Mutating a minibinder against an EspG family protein

The target was an ESAT-6 protein secretion system EspG family protein from Thermomonospora.

Target sequence: MAVGQVRKIAHRTLDGTLITLAGPLDLARPYSSVLRLSFVRRLHELTAVDRAFGDDWARSVGVQRLTEEFRLQGGRLRVGESRIRDESLRDFPEHRHKTITERVLAAVWEGRRHSVCAHLYHAEPADAIRLFDALRITEHPEGIALAPRRGRGAAVAETATIAKDVPGLGLLEVAPLNRETSRRLPRWNGTRLATGELFRDTHDDGGTYFVMATPSAVVTVLPDEAEVRAAPTRLNGLTVRATG

Starting binder sequence: MRFVVFTQEVRGVPFLVAFRASESDVDRAIERAMEVIKERLGLPEDTRPEEVLSEEELKRLRRYARFARRRR

A model of the two together, with the target as the first chain:
């Protein structure tokens, strides 16, 4: 049986878990990691990316330029503002005619190899400084780990994940397997693979996606339609491990 | 609210796109992605998605945007 060259890569989730991927797939594309954090009674979502992508992330949330910067924990916190019309209420009949304007502040902490991005609504640069100062930021070669500092009002709200595009497979999301993430698994038995237990499901719009439970991780894959048929075979060759 | 964040290569240039679960519709999510693409490729502000993205690439972006929207 011809097997492509096995590749290995490791990514650090924003709450500190090391995710190792190994298989005969192109695993070289950049990762992201998402952490949900409670701070001062507000829920925040922080995203780690390779350093060079911070401006892309800001543009993706409606902020064209990061115009101010501050030194913080050995890196640079870059901040920018924009106004965004939020039209999510248009999906509700009584609100369809309303337009809501939201002021969005993007905050991007740049380290040596990675950036951590956040957005805040109706906020000033000082709010972004307080958010990032409430976290101990540790940069590893494989990613950034954030830890809430004691007494600053910050707490991790959900287990962090990593995500990446894997050519030939699709959009991959990985979380460590724990009490929280195990609830995402179906209650029925899946198909046994060499690398884990595989579940097939349908997204609300009719598209197929997969969940694979390994001994230590939960893997979600959203394949292109052309890749759906091959995804079980390719996942059978993909080892995914989470270690603390 | 959760993002779907990924990189895509267009004309040999990698770029990162983040789709928010709170985004009101898929077309607006694609418009924001186009802002990133146009900046990275140095294209005019009025460039249409179909002038830059293959049909397959645009279909992928829309699917990922829909996936992000439903994960909230």
């Amino acid at each position: 049986m011809a097997v492509g060259q096995v590749r290995k890569i490791a990514h650090r989730t924003l709450d500190g878990t090391l995710i190792t991927l190994a298989g005969p797939l192109d695993l070289a594309r950049p990762y992201s990691s998402v952490l949900r954090l409670s701070f001062v009674r507000r829920l925040h979502e922080l995203t780690a990316v390779d350093r060079a992508f911070g401006d892309d992330w800001a543009r993706s949330v409606g902020v064209q330029r990061l115009t101010e910067e501050f030194r913080l924990q050995g890196g640079r916190l870059r901040v920018g503002e924009s106004r965004i019309r939020d039209e999510s209420l248009r999906d509700f009949p009584e609100h369809r005619h309303k337009t809501i304007t939201e002021r969005v502040l993007a905050a991007v902490w740049e380290g040596r190899r990675h950036s951590v991005c956040a957005h805040l609504y109706h906020a000033e640069p000082a709010d972004a400084i307080r958010l990032f100062d409430a976290l101990r930021i540790t940069e590893h070669p494989e990613g950034i780990a954030l830890a809430p500092r004691r007494g600053r009002g910050a707490a991790v709200a959900e287990t962090a994940t990593i995500a990446k595009d894997v050519p030939g497979l699709g959009l991959l999301e990985v979380a460590p397997l724990n009490r929280e993430t195990s609830r995402r698994l179906p209650r029925w038995n899946g198909t046994r693979l060499a690398t884990g237990e595989l579940f097939r499901d349908t997204h609300d719009d009719g598209g197929t996606y997969f969940v694979m439970a390994t001994p230590s991780a939960v893997v979600t894959v959203l394949p292109d339609e052309a890749e759906v048929r091959a995804a079980p075979t390719r996942l059978n060759g993909l080892t995914v491990r989470a270690t603390g | 609210m959760r993002f779907v964040v990924f990189t895509q290569e267009v004309r040999g240039v990698p770029f990162l796109v983040a789709f928010r679960a709170s985004e009101s519709d898929v077309d607006r999510a694609i418009e924001r992605a186009m802002e990133v693409i146009k900046e990275r490729l140095g294209l005019p502000e009025d460039t249409r998605p179909e002038e830059v993205l293959s049909e397959e690439e645009l279909k992928r972006l829309r699917r990922y945007a829909r996936f992000a929207r439903r994960r909230r």

All structures and binding changes described here were computed by a model, and none was measured.

Round 1 changed V to P at position 4 and V to S at position 17. Scoring suggested far poorer binding. The valines, one on each binder strand, had only grazed target L171 and S60, and the variant could not be placed reliably. Valine suits strands and proline lacks a backbone NH, so the binder's fold may have suffered. The starting design remained the template.

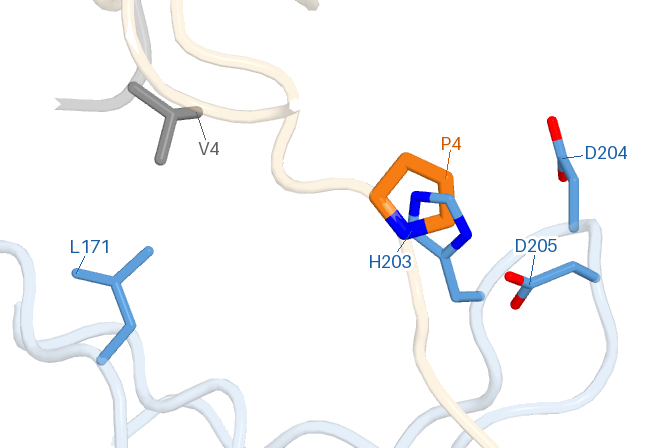
V to P at position 4, overlaid on the earlier pose, with the old side chain gray, the new one orange and target L171, H203, D204 and D205 blue. Throughout, dashed lines are the polar contacts of just the one model drawn; the description keeps to bonds found in a majority of the models.

In round 2, the binder with V to S at position 5 and F to L at position 15 was predicted to outbind the template. On the first strand, position 5 traded packing against target S32 for a backbone hydrogen bond to it. On the second, position 15 still only brushed target F53 and D56. The new bond may have helped, though neither mutation was tested alone. Both were carried forward.

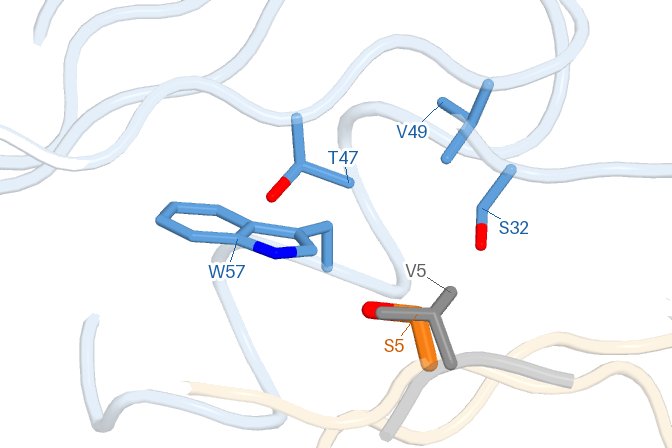
V to S at position 5, near target S32, T47, V49 and W57.

Given A to S at position 18 and Y to F at position 64 in round 3, the model expected essentially unaltered binding. Binder position 18 lost its backbone hydrogen bond to target S60. In the second helix, F64 still rested on target L171 but had no hydroxyl to bond with its backbone. New contacts, including a salt bridge from binder R60 to target D165, perhaps compensated. The template was kept.

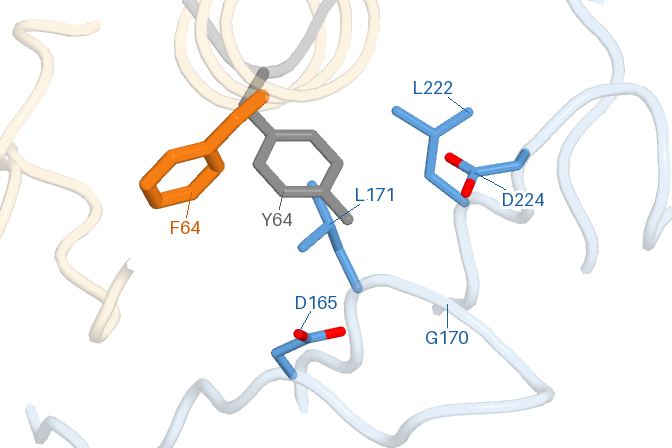
Y to F at position 64, near target D165, L171 and L222.

Round 4 changed S to F at position 24 and F to W at position 67. Scoring pointed to better binding. Loop residue F24 only skimmed target S88 and D91. In the second helix, F67 had leaned on target L171 and L222, whereas W67 lay against H203, Y209, T220 and L222 and hydrogen-bonded to E173. An indole offers both a broad ring and an NH donor, which plausibly suited this patch. The double mutant became the template.

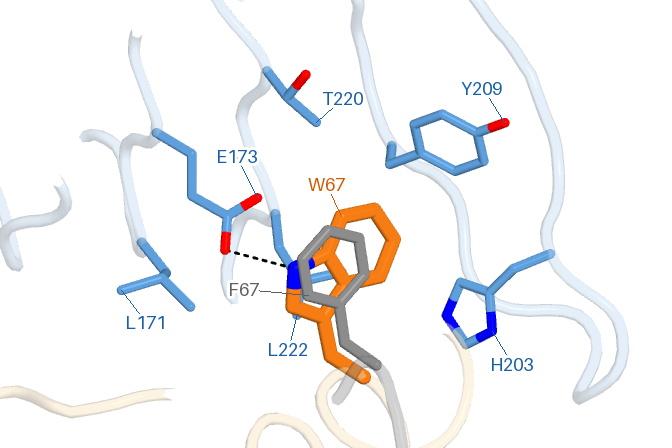
F to W at position 67, among target E173, H203, Y209, T220 and L222.

In round 5, the binder with V to Y at position 17 and W to N at position 67 roughly matched the template in predicted binding. Position 17 remained marginal to target S60. N67 gave up target Y209 and T220 but kept H203, L222 and the hydrogen bond to E173, which also gained a salt bridge from binder R2. This hinted that donating a hydrogen bond mattered more than ring size. Neither mutation was adopted.

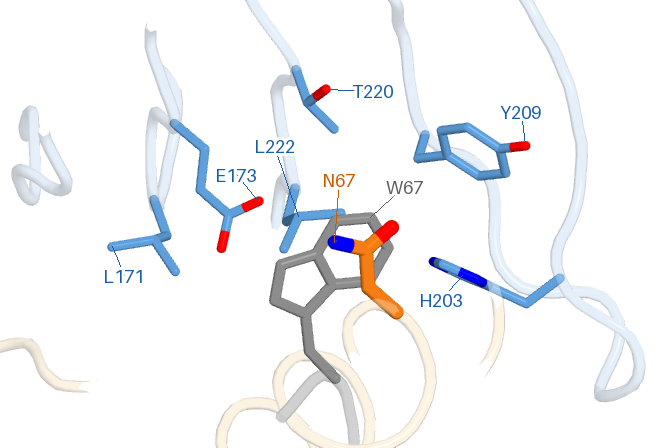
W to N at position 67, near target E173, H203 and L222.

Given R to Y at position 63 in round 6, the model expected diminished binding. This second-helix arginine had hydrogen-bonded to the backbone of target T208 and P223. Tyrosine kept T208 and added H203 but lost P223. Binder Y64 and W67 also lost their hydrogen bonds to target D165 and E173, so the ring may have unsettled its neighbours. R63 stayed.

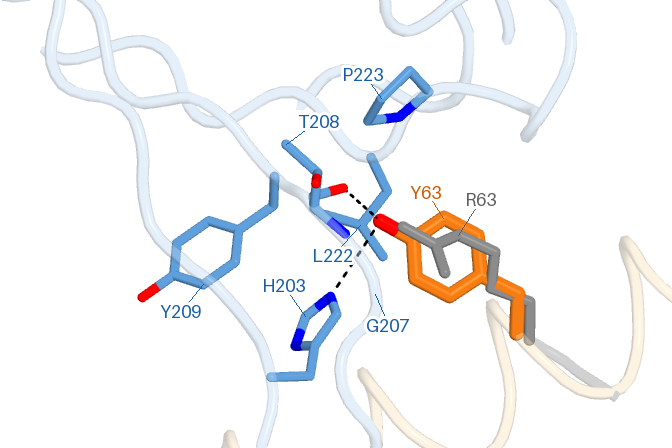
R to Y at position 63, near target H203, T208, L222 and P223.

Round 7 changed R to E at position 40 and R to Q at position 60. Scoring suggested much poorer binding, and the pair was dropped. The arginines, one on each helix, had formed salt bridges with target D56 and D165 respectively. No dependable placement emerged for the variant, but removing both positive charges and setting an acid near D56 was a plausible cause.

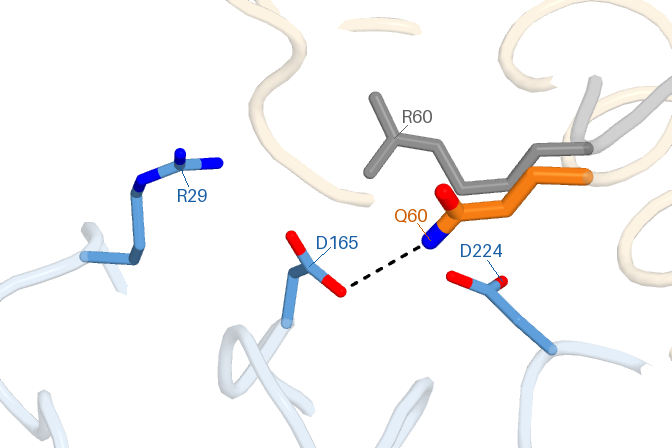
R to Q at position 60, near target R29, D165 and D224.

In round 8, the binder with L to F at position 15 and W to F at position 67 was predicted to fall far short of the template. Position 15 made the same faint contacts as before. F67 lay on target L171, H203 and L222, but lost Y209, T220 and the bond to E173. That fitted a need for a donor, although position 15 could have contributed. Both reversions were discarded.

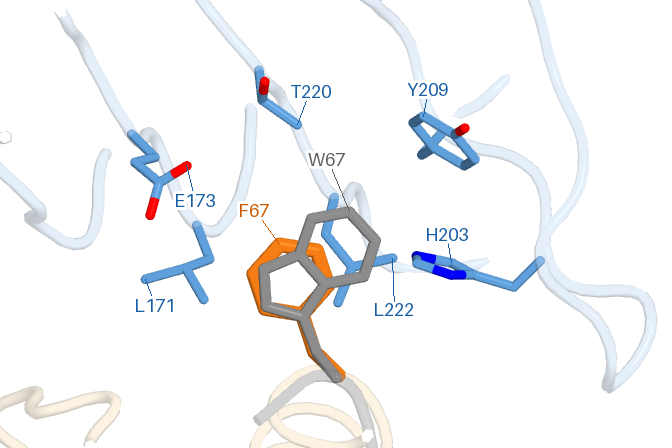
W to F at position 67, near target L171, E173, H203 and L222.

Given R to Q at position 63 and R to D at position 71 in round 9, the model expected weaker binding. Q63 kept target L222 and P223 but lost the bond to the T208 backbone. In the binder's tail, R71 had formed a salt bridge with target E173, while D71 found no steady partner. Shedding positive charge probably suited this acidic region poorly, and the template stood.

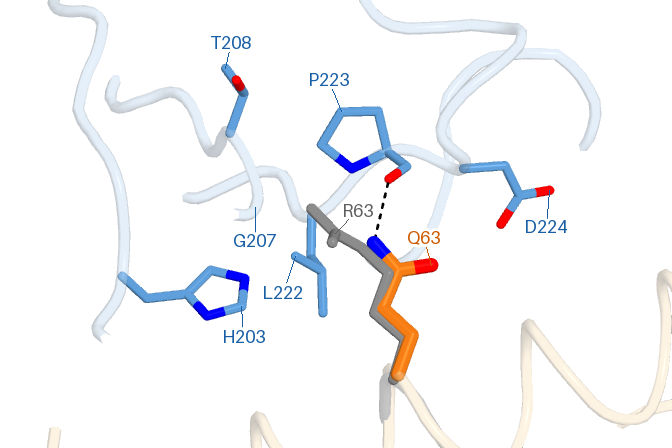
R to Q at position 63, near target T208, L222, P223 and D224.

Round 10 changed F to P at position 3. Scoring suggested better binding. In the N-terminal loop, F3 had touched target W57, V61 and H119 and made a backbone hydrogen bond to E45. P3 instead sat against target V34 and E45, while binder A18 settled on W57 and binder R20 on V61 and H119. Removing the bulky ring seemingly let these residues reach that surface. P3 entered the template.

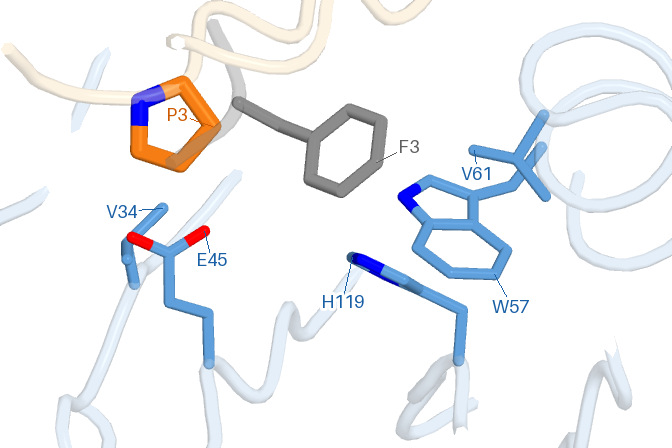
F to P at position 3, near target V34, E45, W57, V61 and H119.

In round 11, the binder with R to W at position 2 and P to R at position 3 was predicted to underperform the template. W2 removed a like-charge pairing with target R184 and bonded through its backbone to E45, while R3 formed a salt bridge with E45 and reached W57 and H119. Binder A18 and R20 lost their packing on those last two target residues, again suggesting competition for space. The pair was set aside.

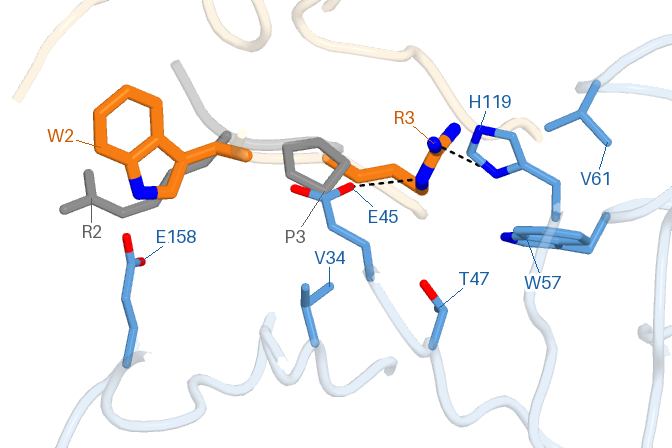
R to W at position 2 and P to R at position 3, near target E45, W57 and H119.

Given R to E at position 2 and W to E at position 67 in round 12, the model expected greatly diminished binding. E2 picked up target V34 and E45, but E67 retained only L222 from the tryptophan's patch. A carboxylate cannot donate a hydrogen bond and was probably repelled by target E173. Binder S5 also lost its bond to target S32. The template was unchanged.

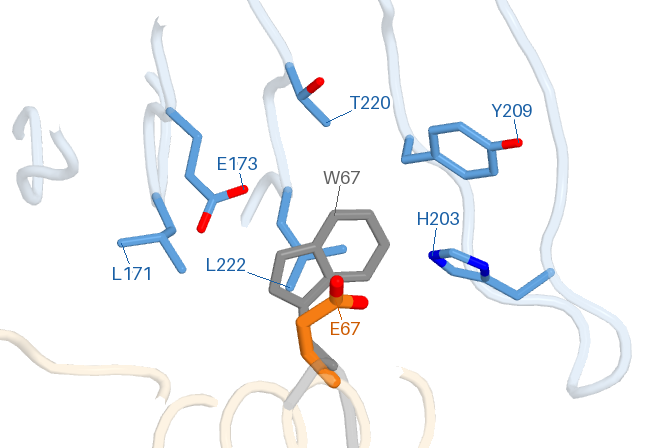
W to E at position 67, near target E173, H203, Y209 and L222.

Round 13 changed L to K at position 16. Scoring indicated far poorer binding. From the second strand, L16 had nestled against target V49, F53 and W57, with a backbone hydrogen bond to D56. The lysine variant could not be positioned with confidence, probably because burying a charge in that hydrophobic patch was costly. L16 was retained.

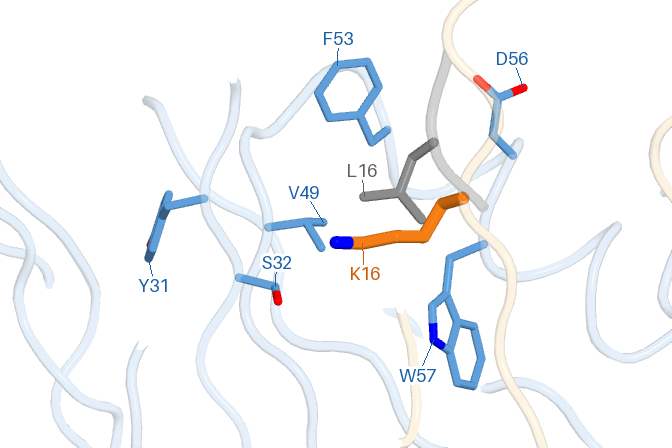
L to K at position 16, near target V49, F53, D56 and W57.

In round 14, the binder with L to M at position 15 and E to R at position 23 was computed to be about level with the template. M15, like leucine, only grazed target F53 and D56. Loop residue R23 relieved a like-charge approach to target E102 but made no lasting contact. Both positions appeared peripheral, and neither mutation was kept.

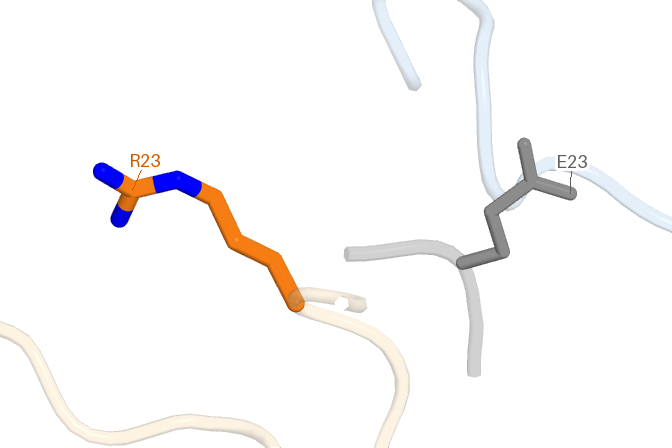
E to R at position 23, with the old binder overlaid on the new pose and no target residue close enough to draw.

Given R to E at both positions 20 and 63 in round 15, the model expected sharply reduced binding. Loop residue E20 kept target V61 but lost H119 and the hydrogen bond to Y121. E63 lost the salt bridge to target D224 and the bond to the P223 backbone, and scarcely reached L222. Either set of losses could have been responsible. Both arginines stayed.

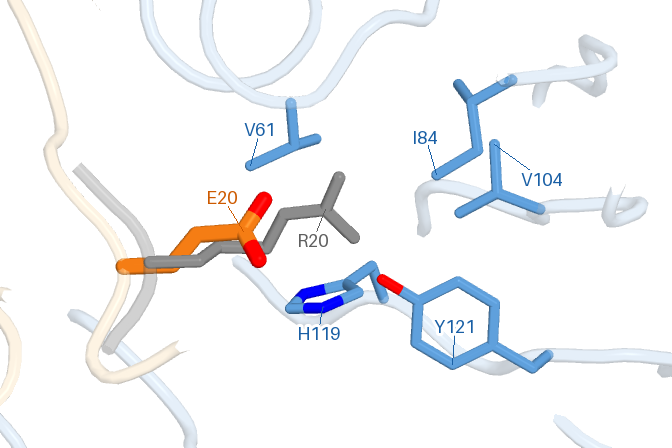
R to E at position 20, near target V61, H119 and Y121.

Round 16 changed S to H at position 5 and L to H at position 15. Scoring suggested much poorer binding. H5 contacted target S32, T47 and W57 but lacked serine's backbone bond to S32, and H15 had no steady contact. Binder T7 lost target F53, binder A18 lost W57, and binder L16 lost its backbone bond to D56, suggesting that the strands had shifted. The pair was rejected.

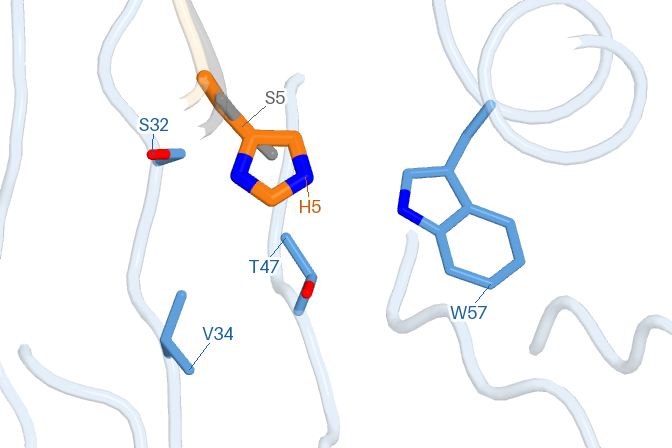
S to H at position 5, near target S32, V34, T47 and W57.

The best design was the round 10 template, carrying P3, S5, L15, F24 and W67. It was predicted to bind far better than the starting design, with a confidently modelled interface.

Final binder sequence: MRPVSFTQEVRGVPLLVAFRASEFDVDRAIERAMEVIKERLGLPEDTRPEEVLSEEELKRLRRYARWARRRR

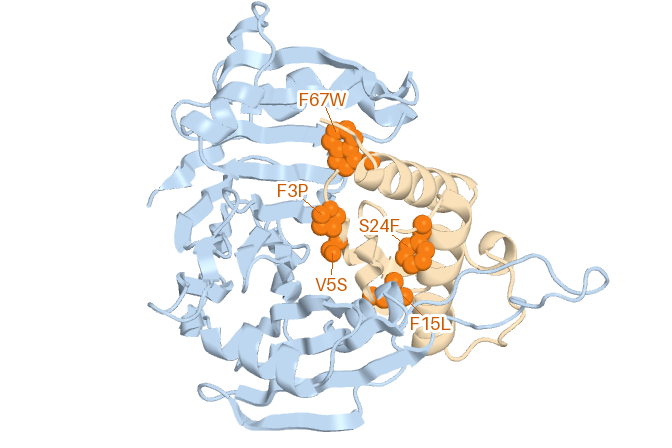
The final complex, with the target pale blue, the binder pale orange and the side chains that differ from the start as orange spheres.

Along the binder's strands and adjoining loops, the predictions favored hydrophobic L16 against target V49, F53 and W57, and a compact proline at position 3 that apparently left room for binder A18 and R20. Small S5 and aliphatic L15 also featured in the best design, though they were only tested in paired mutations.

On the helices, the predictions favored arginine at position 63, beside target P223 and D224, and probably at positions 40 and 60, facing target aspartates. Position 67 appeared to need a hydrogen-bond donor for target E173, with tryptophan adding broad packing. The changes to avoid were lysine at position 16, tyrosine at 63 and, on the evidence of paired mutations, proline at 4, bulk at 5, and acids at 20, 40, 63, 67 or 71.